Shaping a minibinder for a bacterial acyl-CoA thioesterase

This site on a bacterial acyl-CoA thioesterase mixes nonpolar side chains with charged residues and exposed backbone, much of it in loops. A binder has to cover the greasy parts without stripping water from polar groups that it cannot pair with.

Target sequence: MVRHAIQVRVRYVDTDQMGVAHHARYFEWFEMGRTELIRSLGLPYKRLEESGYHLPVVEASAQYRSPARYDDLLTVEAAVDGKVGARLRISYAVRRGEELLATGYTVHAFLDRQGRPVRPPKAFLEVLWSKEGREPGHEVEVSETRGGGGRRRE

Starting binder sequence: GEEGEEEEIRIKLRLAFNLFEQLNYLIRIYEKNKGKYSEEEREEVREIFEDMYRFIEKLFREAIELLRRRQ

Structure prediction before any mutation:
């Protein structure tokens, strides 16, 4: 499973008067974790970002279990969740030590610079496959041809 | 708490407005270029825009629900 973890220190500005982090800061921490996850996948994905791909968020959610507090050192883990096709789903977990404080996910679509719907590039999928030892049968031929993308409605 | 809920509302609204601006920008780009796309590609972009709109709507709905709780 492709995943990456970062550490985030809860700052005073992240918290209310009681030192409890605002729930909304978790989405910023998710974005930070996602950015580092994508960076960890290496050069092929970074080159596509430089070419102007758009990855709009089409869905996001979070569940908050226990509060984060000022000066906590959090581990924010982001992971590619499930099959990768016309959509990229990323799941998140926020922990203090071993305690799970929150979970969440985001779902992204893929558009190129001209607004054309595209699929994750094969180079990107190959990096995911090489890191996971993923079987070939799990949406590996994401867009067998240009028409294949429309058949995936998950 | 109380300050957390107010900040939650503000951030949801900010995210919703940012996504709306992004959607509007993407629609302009798409409209400029759609003549170059297949019918299937145009339909797929519409689905993406509809998904973005539903997420934007969800954010506004959640913000309104939080406001009602505070009244």
């Amino acid at each position: 499973m492709v995943r990456h973890a970062i550490q985030v220190r809860v700052r005073y500005v992240d918290t209310d008067q009681m030192g409890v982090a605002h729930h909304a800061r978790y989405f910023e921490w998710f974005e930070m974790g996602r950015t580092e996850l994508i960076r960890s996948l290496g050069l092929p994905y970074k080159r596509l970002e430089e070419s102007g791909y758009h990855l709009p968020v089409v869905e996001a959610s979070a569940q908050y279990r226990s509060p984060a507090r000022y000066d906590d050192l959090l581990t924010v883990e982001a992971a590619v969740d499930g099959k990768v096709g016309a959509r990229l789903r990323i799941s998140y977990a926020v922990r203090r030590g071993e305690e799970l404080l929150a979970t969440g996910y985001t779902v992204h679509a893929f558009l190129d610079r001209q607004g054309r719907p595209v699929r994750p590039p094969k180079a990107f999928l190959e990096v995911l496959w090489s890191k996971e030892g993923r079987e070939p049968g799990h949406e590996v031929e994401v867009s067998e041809t240009r028409g294949g993308g429309g058949r995936r409605r998950e | 708490g109380e300050e957390g809920e107010e900040e939650e509302i503000r951030i949801k609204l900010r995210l919703a407005f940012n996504l709306f601006e992004q959607l509007n920008y993407l629609i302009r780009i798409y409209e400029k270029n759609k003549g170059k796309y297949s019918e299937e590609e145009r339909e797929e972009v519409r689905e993406i825009f509809e998904d973005m709109y539903r997420f934007i709507e969800k954010l506004f709905r959640e913000a309104i629900e939080l406001l009602r709780r505070r009244q």

The binder has 71 residues and meets the target with two helices and the loop between them. All structures and outcomes here are computed, and none is confirmed by experiment. Each variant is made from the baseline, the best design so far, and compared with it. Substitutions are always in the binder.

What does Leu26Gly do? Binder Leu26, in the first helix, rests against target His54, Pro56 and Leu111.

Result: Computed binding goes down, and the baseline stays. Gly26 makes no lasting contact, and binder Gln22 also loses target Pro56. Removing the leucine probably uncovers a nonpolar patch, and glycine may loosen the helix too.

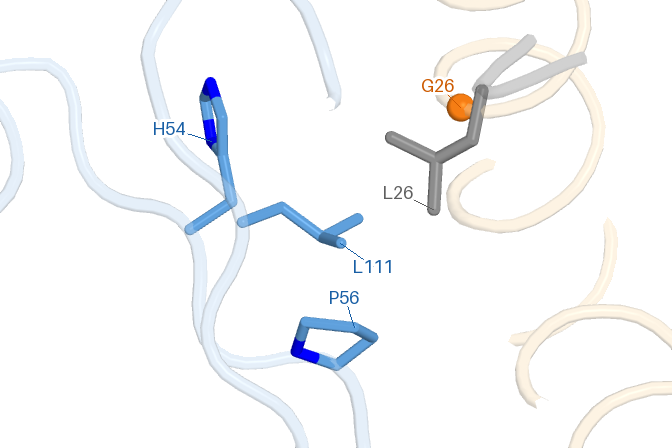
Leu26Gly beside target His54, Pro56 and Leu111, with the old side chain gray, the new residue orange and the target blue. Only one of the repeated predictions is pictured each time, with dashes for its possible hydrogen bonds; the description keeps to bonds found in a majority of the models.

How does Glu44Ser fare? In the second helix, binder Glu44 touches target Pro117 and forms a salt bridge with target Arg119.

Result: Computed binding holds about steady, so the substitution is not kept. Serine still reaches the proline but gives up the salt bridge, which therefore seems to add little.

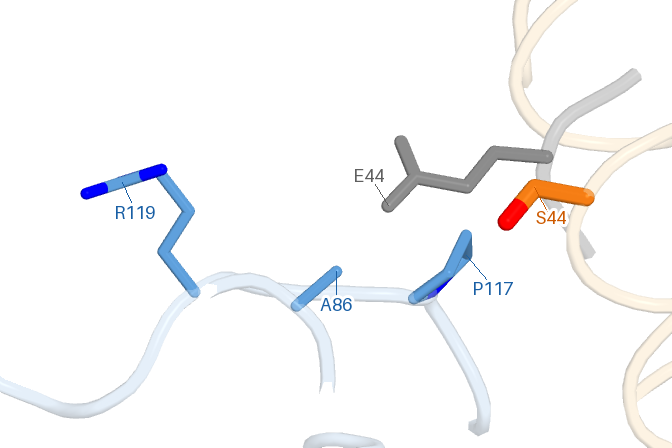
Glu44Ser with target Ala86, Pro117 and Arg119.

What follows from Glu8Lys/Leu19Gln, both in the first helix? Binder Glu8 hydrogen-bonds to the backbone of target Ala24, while binder Leu19 grazes target Val57.

Result: Little changes in computed binding, and the baseline stands. Lys8 has no stable partner, but Gln19 bonds to the target Val57 backbone. Binder Leu15 gains target Phe27, and binder Glu7 loses its salt bridge to target Arg25. Gains and losses may cancel.

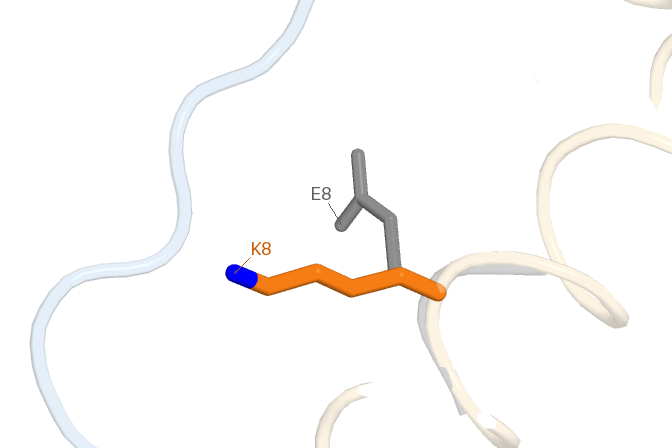
Glu8Lys, with the old binder overlaid on the new pose and no target residue near enough to show.

What happens with Lys12Tyr/Phe55Asn? Binder Lys12, in the first helix, has no consistent contact, while binder Phe55, in the second, lies against target Val57 and Ala60.

Result: Computed binding goes up sharply, and this variant becomes the baseline. Tyr12 settles on target Ala24, Asn55 only skims target Val57 through Ala60, and binder Lys58 gains a hydrogen bond to the target Ala60 backbone. Binder Glu7 and Asn33 lose some packing. Tyrosine may cover a bare nonpolar spot, and the smaller asparagine may ease access to the target strand, but their effects cannot be separated.

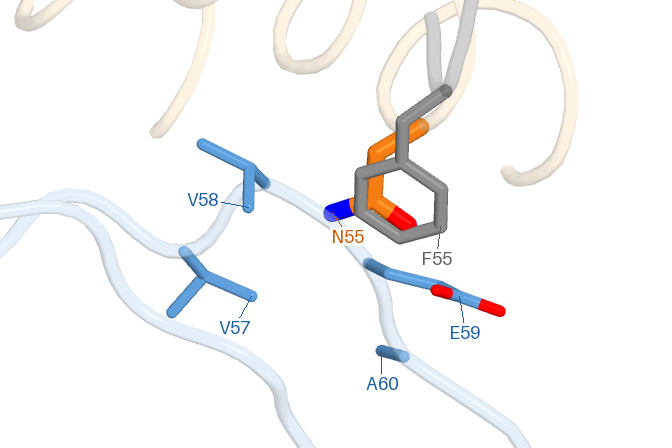
Phe55Asn alongside target Val57, Val58, Glu59 and Ala60.

How does Glu7Ala/Arg14Lys/Tyr37Trp compare? Binder Glu7 forms a salt bridge with target Arg25, and binder Arg14 pairs with target Glu28 while close to that same arginine. Binder Tyr37, in the loop, touches target Arg116 and bonds to the target Gln114 backbone.

Result: With computed binding about level, none is retained. Both salt bridges vanish, and Trp37 trades the hydrogen bond for contact along target Gln114, Gly115 and Arg116. Added packing and relief of the repulsion between arginines may offset the losses.

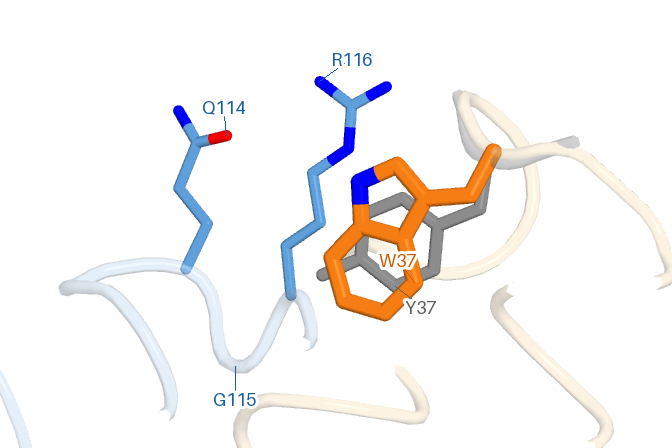
Tyr37Trp with target Gln114, Gly115 and Arg116.

What is the effect of Gly4Asp/Leu15Ile/Glu44Asp? Binder Gly4 brushes target Asp16 and His22, binder Leu15 lightly meets target Ala24, Phe27 and Glu28, and binder Glu44 rests on target Pro117.

Result: Computed binding hardly moves, leaving the baseline in place. Asp4 bonds to the target Gln17 backbone but sits against negatively charged target Asp16, which may cancel the benefit. Ile15 meets target Glu28, Asp44 keeps the proline contact, and binder Asn55 bonds to the target Ala60 backbone.

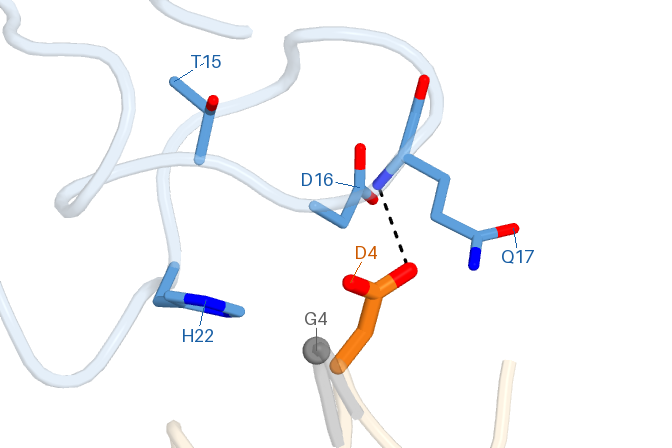
Gly4Asp near target Thr15, Asp16, Gln17 and His22.

What comes of Tyr12Phe/Asn33Thr/Asp51Ile? Binder Tyr12 covers target Ala24, binder Asn33 hydrogen-bonds to the target Gln114 backbone, and binder Asp51 leans on target Val58.

Result: Computed binding goes down steeply, and the variant is dropped. The binder can no longer be placed reliably, so no new contacts explain the fall. A missing hydroxyl, a lost amide or branched side chains in the helices could each contribute.

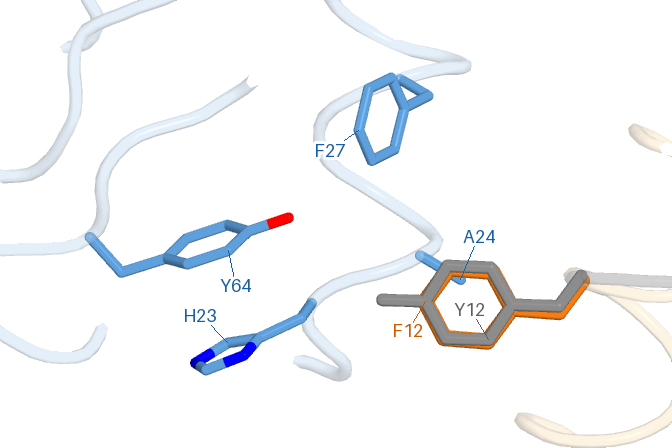
Tyr12Phe with target His23, Ala24, Phe27 and Tyr64.

What does Tyr37Phe do? The binder's tyrosine lies against target Arg116 and hydrogen-bonds to the backbone of target Gln114.

Result: Computed binding goes up, and Phe37 joins the baseline. The ring loses the hydrogen bond but covers target Gly115 as well as Arg116, while binder Asn33 regains packing against target Gln114. Without a hydroxyl to satisfy, the ring may seat better. Tryptophan makes similar contacts without a gain, perhaps because of its bulk or its companion substitutions.

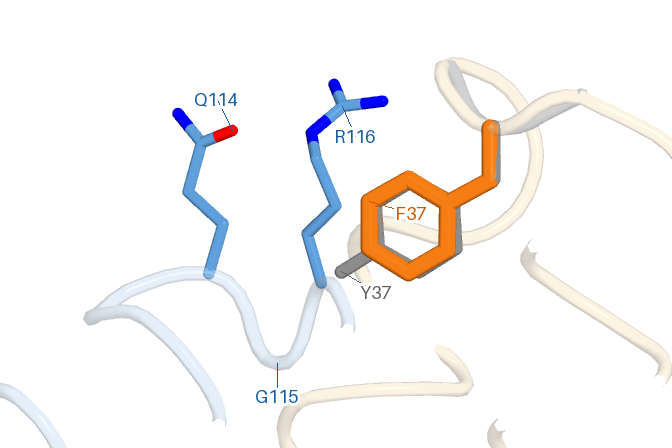
Tyr37Phe by target Gln114, Gly115 and Arg116, with the old binder superimposed on the new pose.

Where does Lys36Asp/Glu44Asp lead? Binder Lys36 bonds to target Arg116 through its own backbone, and binder Glu44 touches target Pro117.

Result: There is no real shift in computed binding, and neither is adopted. Both contacts persist. The charge reversal is probably tolerated because position 36 engages the target through its main chain.

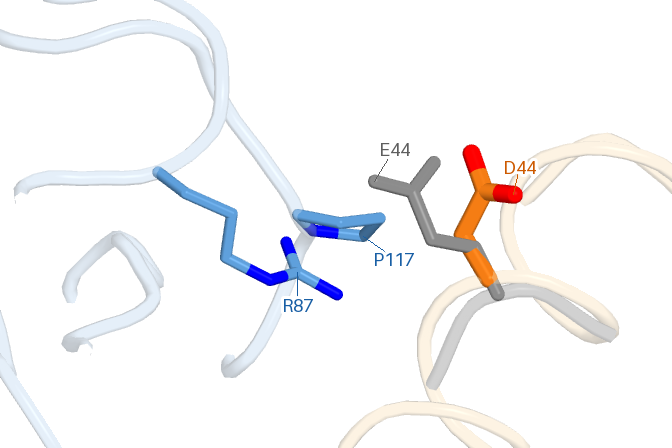
Glu44Asp with target Arg87 and Pro117.

How does Gly4Asp/Gln22Glu perform? Binder Gly4 just reaches target Asp16 and His22, and binder Gln22, midway along the first helix, sits against target Pro56.

Result: Computed binding stays much the same, and the baseline holds. Asp4 touches target Gln17, and Glu22 keeps the proline contact, plausibly because glutamate and glutamine have nearly the same shape.

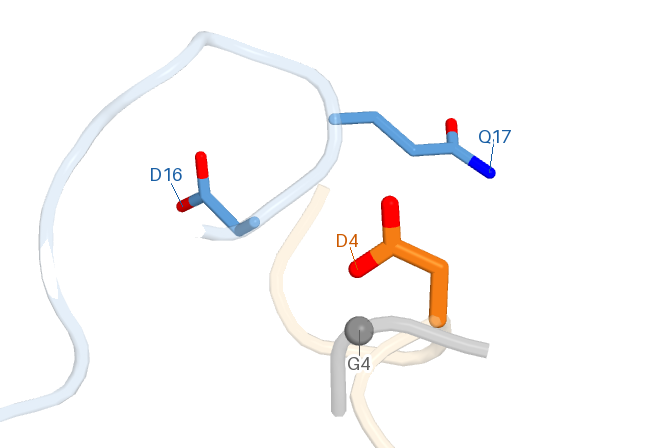
Gly4Asp by target Asp16 and Gln17, with the old binder aligned to the new pose.

What about Gly4Asp/Leu59Tyr? Binder Gly4 again grazes target Asp16 and His22, while binder Leu59, in the second helix, has only faint contact with target Arg151.

Result: The variant leaves computed binding about even and is set aside. Tyr59 reaches target Phe27, and Asp4 touches target Asp16 and hydrogen-bonds with target Gln17 and His22. The added contacts do not explain the flat outcome.

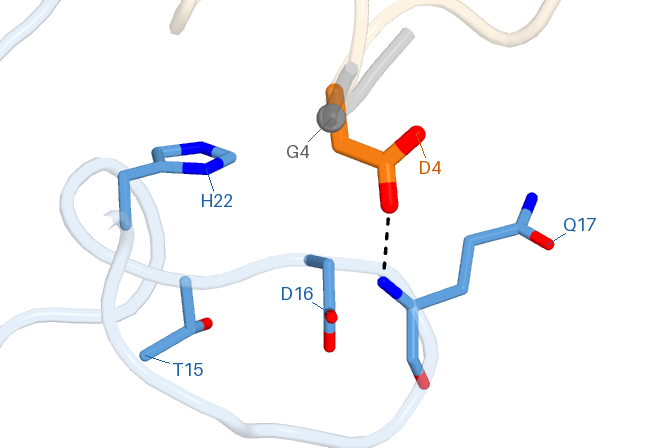
Gly4Asp among target Thr15, Asp16, Gln17 and His22.

What happens with Gly1Ser? The binder's first residue lightly brushes target Asp16 and Gln17.

Result: Computed binding is essentially unchanged, and glycine stays. Ser1 finds no regular partner, as might be expected at a mobile chain end.

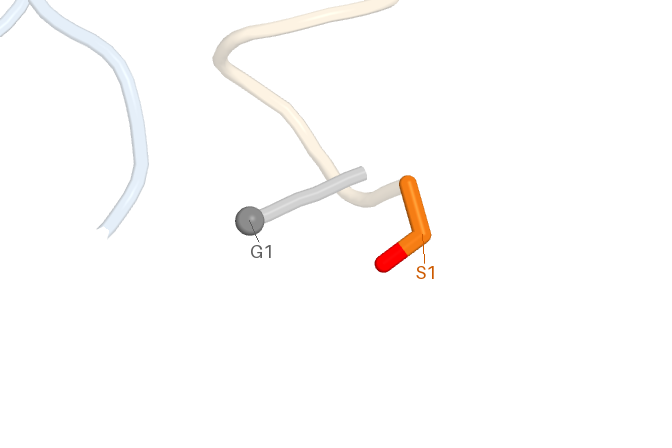
Gly1Ser, with the old binder overlaid on the new pose and no target residue within drawing range.

How does Glu8Tyr/Ile29His/Lys36Tyr fare? Binder Glu8 touches target His22 and Ala24 and bonds to the backbone of target His23 and Ala24. Binder Ile29 rests on target Gln114, and the binder Lys36 backbone bonds to target Arg116.

Result: Computed binding goes down by a wide margin, and the baseline remains. No dependable arrangement of the complex emerges, so the cause is uncertain. Lysine at position 8 and aspartate at 36 are tolerated in earlier variants, which points tentatively to aromatic bulk or the loss of Ile29.

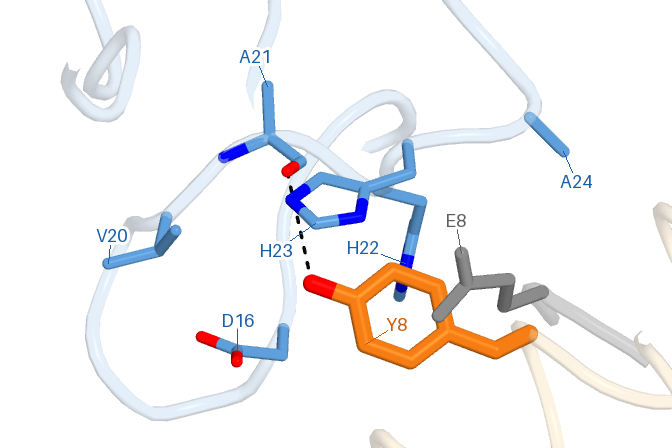
Glu8Tyr with target Asp16 and Val20 through Ala24.

What follows from Gln22Glu/Val45Ser/Leu59Phe? Binder Gln22 touches target Pro56, binder Val45 in the second helix touches target Pro117, and binder Leu59 scarcely reaches target Arg151.

Result: Computed binding goes up, and all three enter the baseline. Glu22 keeps its proline contact, Ser45 only skims target Gly115 and Pro117, and Phe59 lies against target Phe27. Binder Asn55 also bonds to the target Ala60 backbone. The aromatic pairing is a plausible contributor, but Tyr59 meets the same ring without a gain, and no substitution here is tested alone.

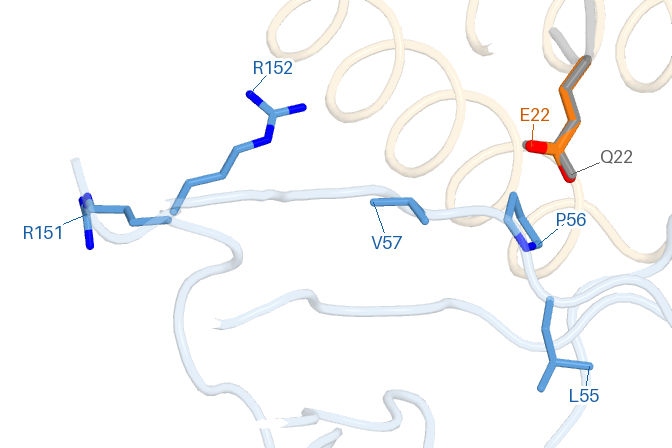
Gln22Glu with target Leu55, Pro56, Val57, Arg151 and Arg152.

What is the effect of Tyr25Phe/Glu57Gln? Binder Tyr25, in the first helix, leans on target His54, while binder Glu57, in the second, has no persistent contact.

Result: Computed binding remains about level, so neither is carried forward. Phe25 still meets the histidine and Gln57 stays unengaged, suggesting that neither the hydroxyl nor the charge matters much.

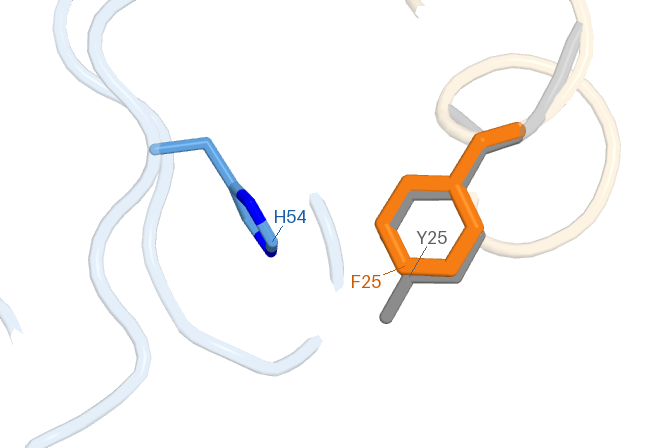
Tyr25Phe beside target His54.

What comes of Glu2Arg/Tyr12Lys/Phe59Lys? Binder Glu2 grazes target Gln17, binder Tyr12 covers target Ala24, and binder Phe59 rests on target Phe27.

Result: Computed binding goes down, and the baseline is kept. Arg2 has no settled contact, and the lysines only brush the residues that the rings covered. Binder Glu8 shifts its packing from target Ala24 to His23, and binder Glu7 loses its salt bridge. Charged, flexible side chains probably cover this nonpolar surface poorly, though the loss cannot be assigned to one substitution.

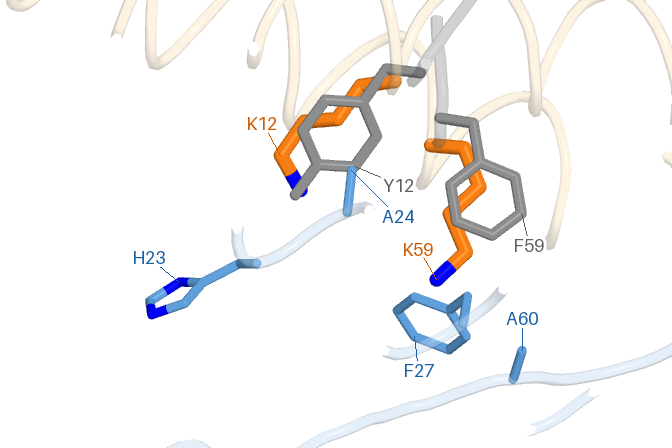
Tyr12Lys/Phe59Lys with target His23, Ala24, Phe27 and Ala60.

The best design overall carries Lys12Tyr/Gln22Glu/Tyr37Phe/Val45Ser/Phe55Asn/Leu59Phe. Its computed binding is far above that of the starting design, and its interface is predicted with confidence.

Final binder sequence: GEEGEEEEIRIYLRLAFNLFEELNYLIRIYEKNKGKFSEEEREESREIFEDMYRNIEKFFREAIELLRRRQ

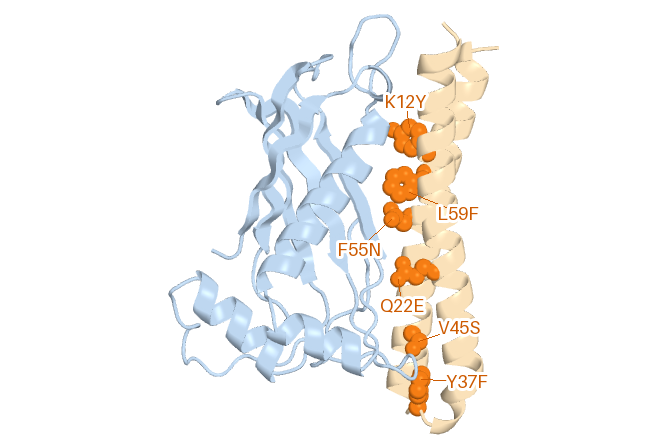
The final complex, with the target pale blue, the binder pale orange and the side chains that differ from the start as orange spheres.

The predictions favor a binder that covers the target's nonpolar patches. The clearest cases are leucine at binder position 26, against target His54, Pro56 and Leu111, and phenylalanine at 37, against target Gly115 and Arg116. Aromatic rings at binder positions 12 and 59, over target Ala24 and Phe27, and a small polar residue at 55 also appear favored, though that evidence comes from combined substitutions. Binder Ile48 and Met52 add nonpolar contacts that remain untested.

Around these, the modelled interface pairs polar side chains with target backbone: binder Glu8 with target His23 and Ala24, binder Asn33 with target Gln114, and binder Asn55 and Lys58 with target Ala60. Salt bridges at binder positions 7, 14 and 44 seem less important, as do added contacts near the amino terminus. The predictions disfavor glycine at binder position 26 and the combination that puts lysines at 12 and 59, and they weigh most heavily against Tyr12Phe/Asn33Thr/Asp51Ile and Glu8Tyr/Ile29His/Lys36Tyr, each taken as a group.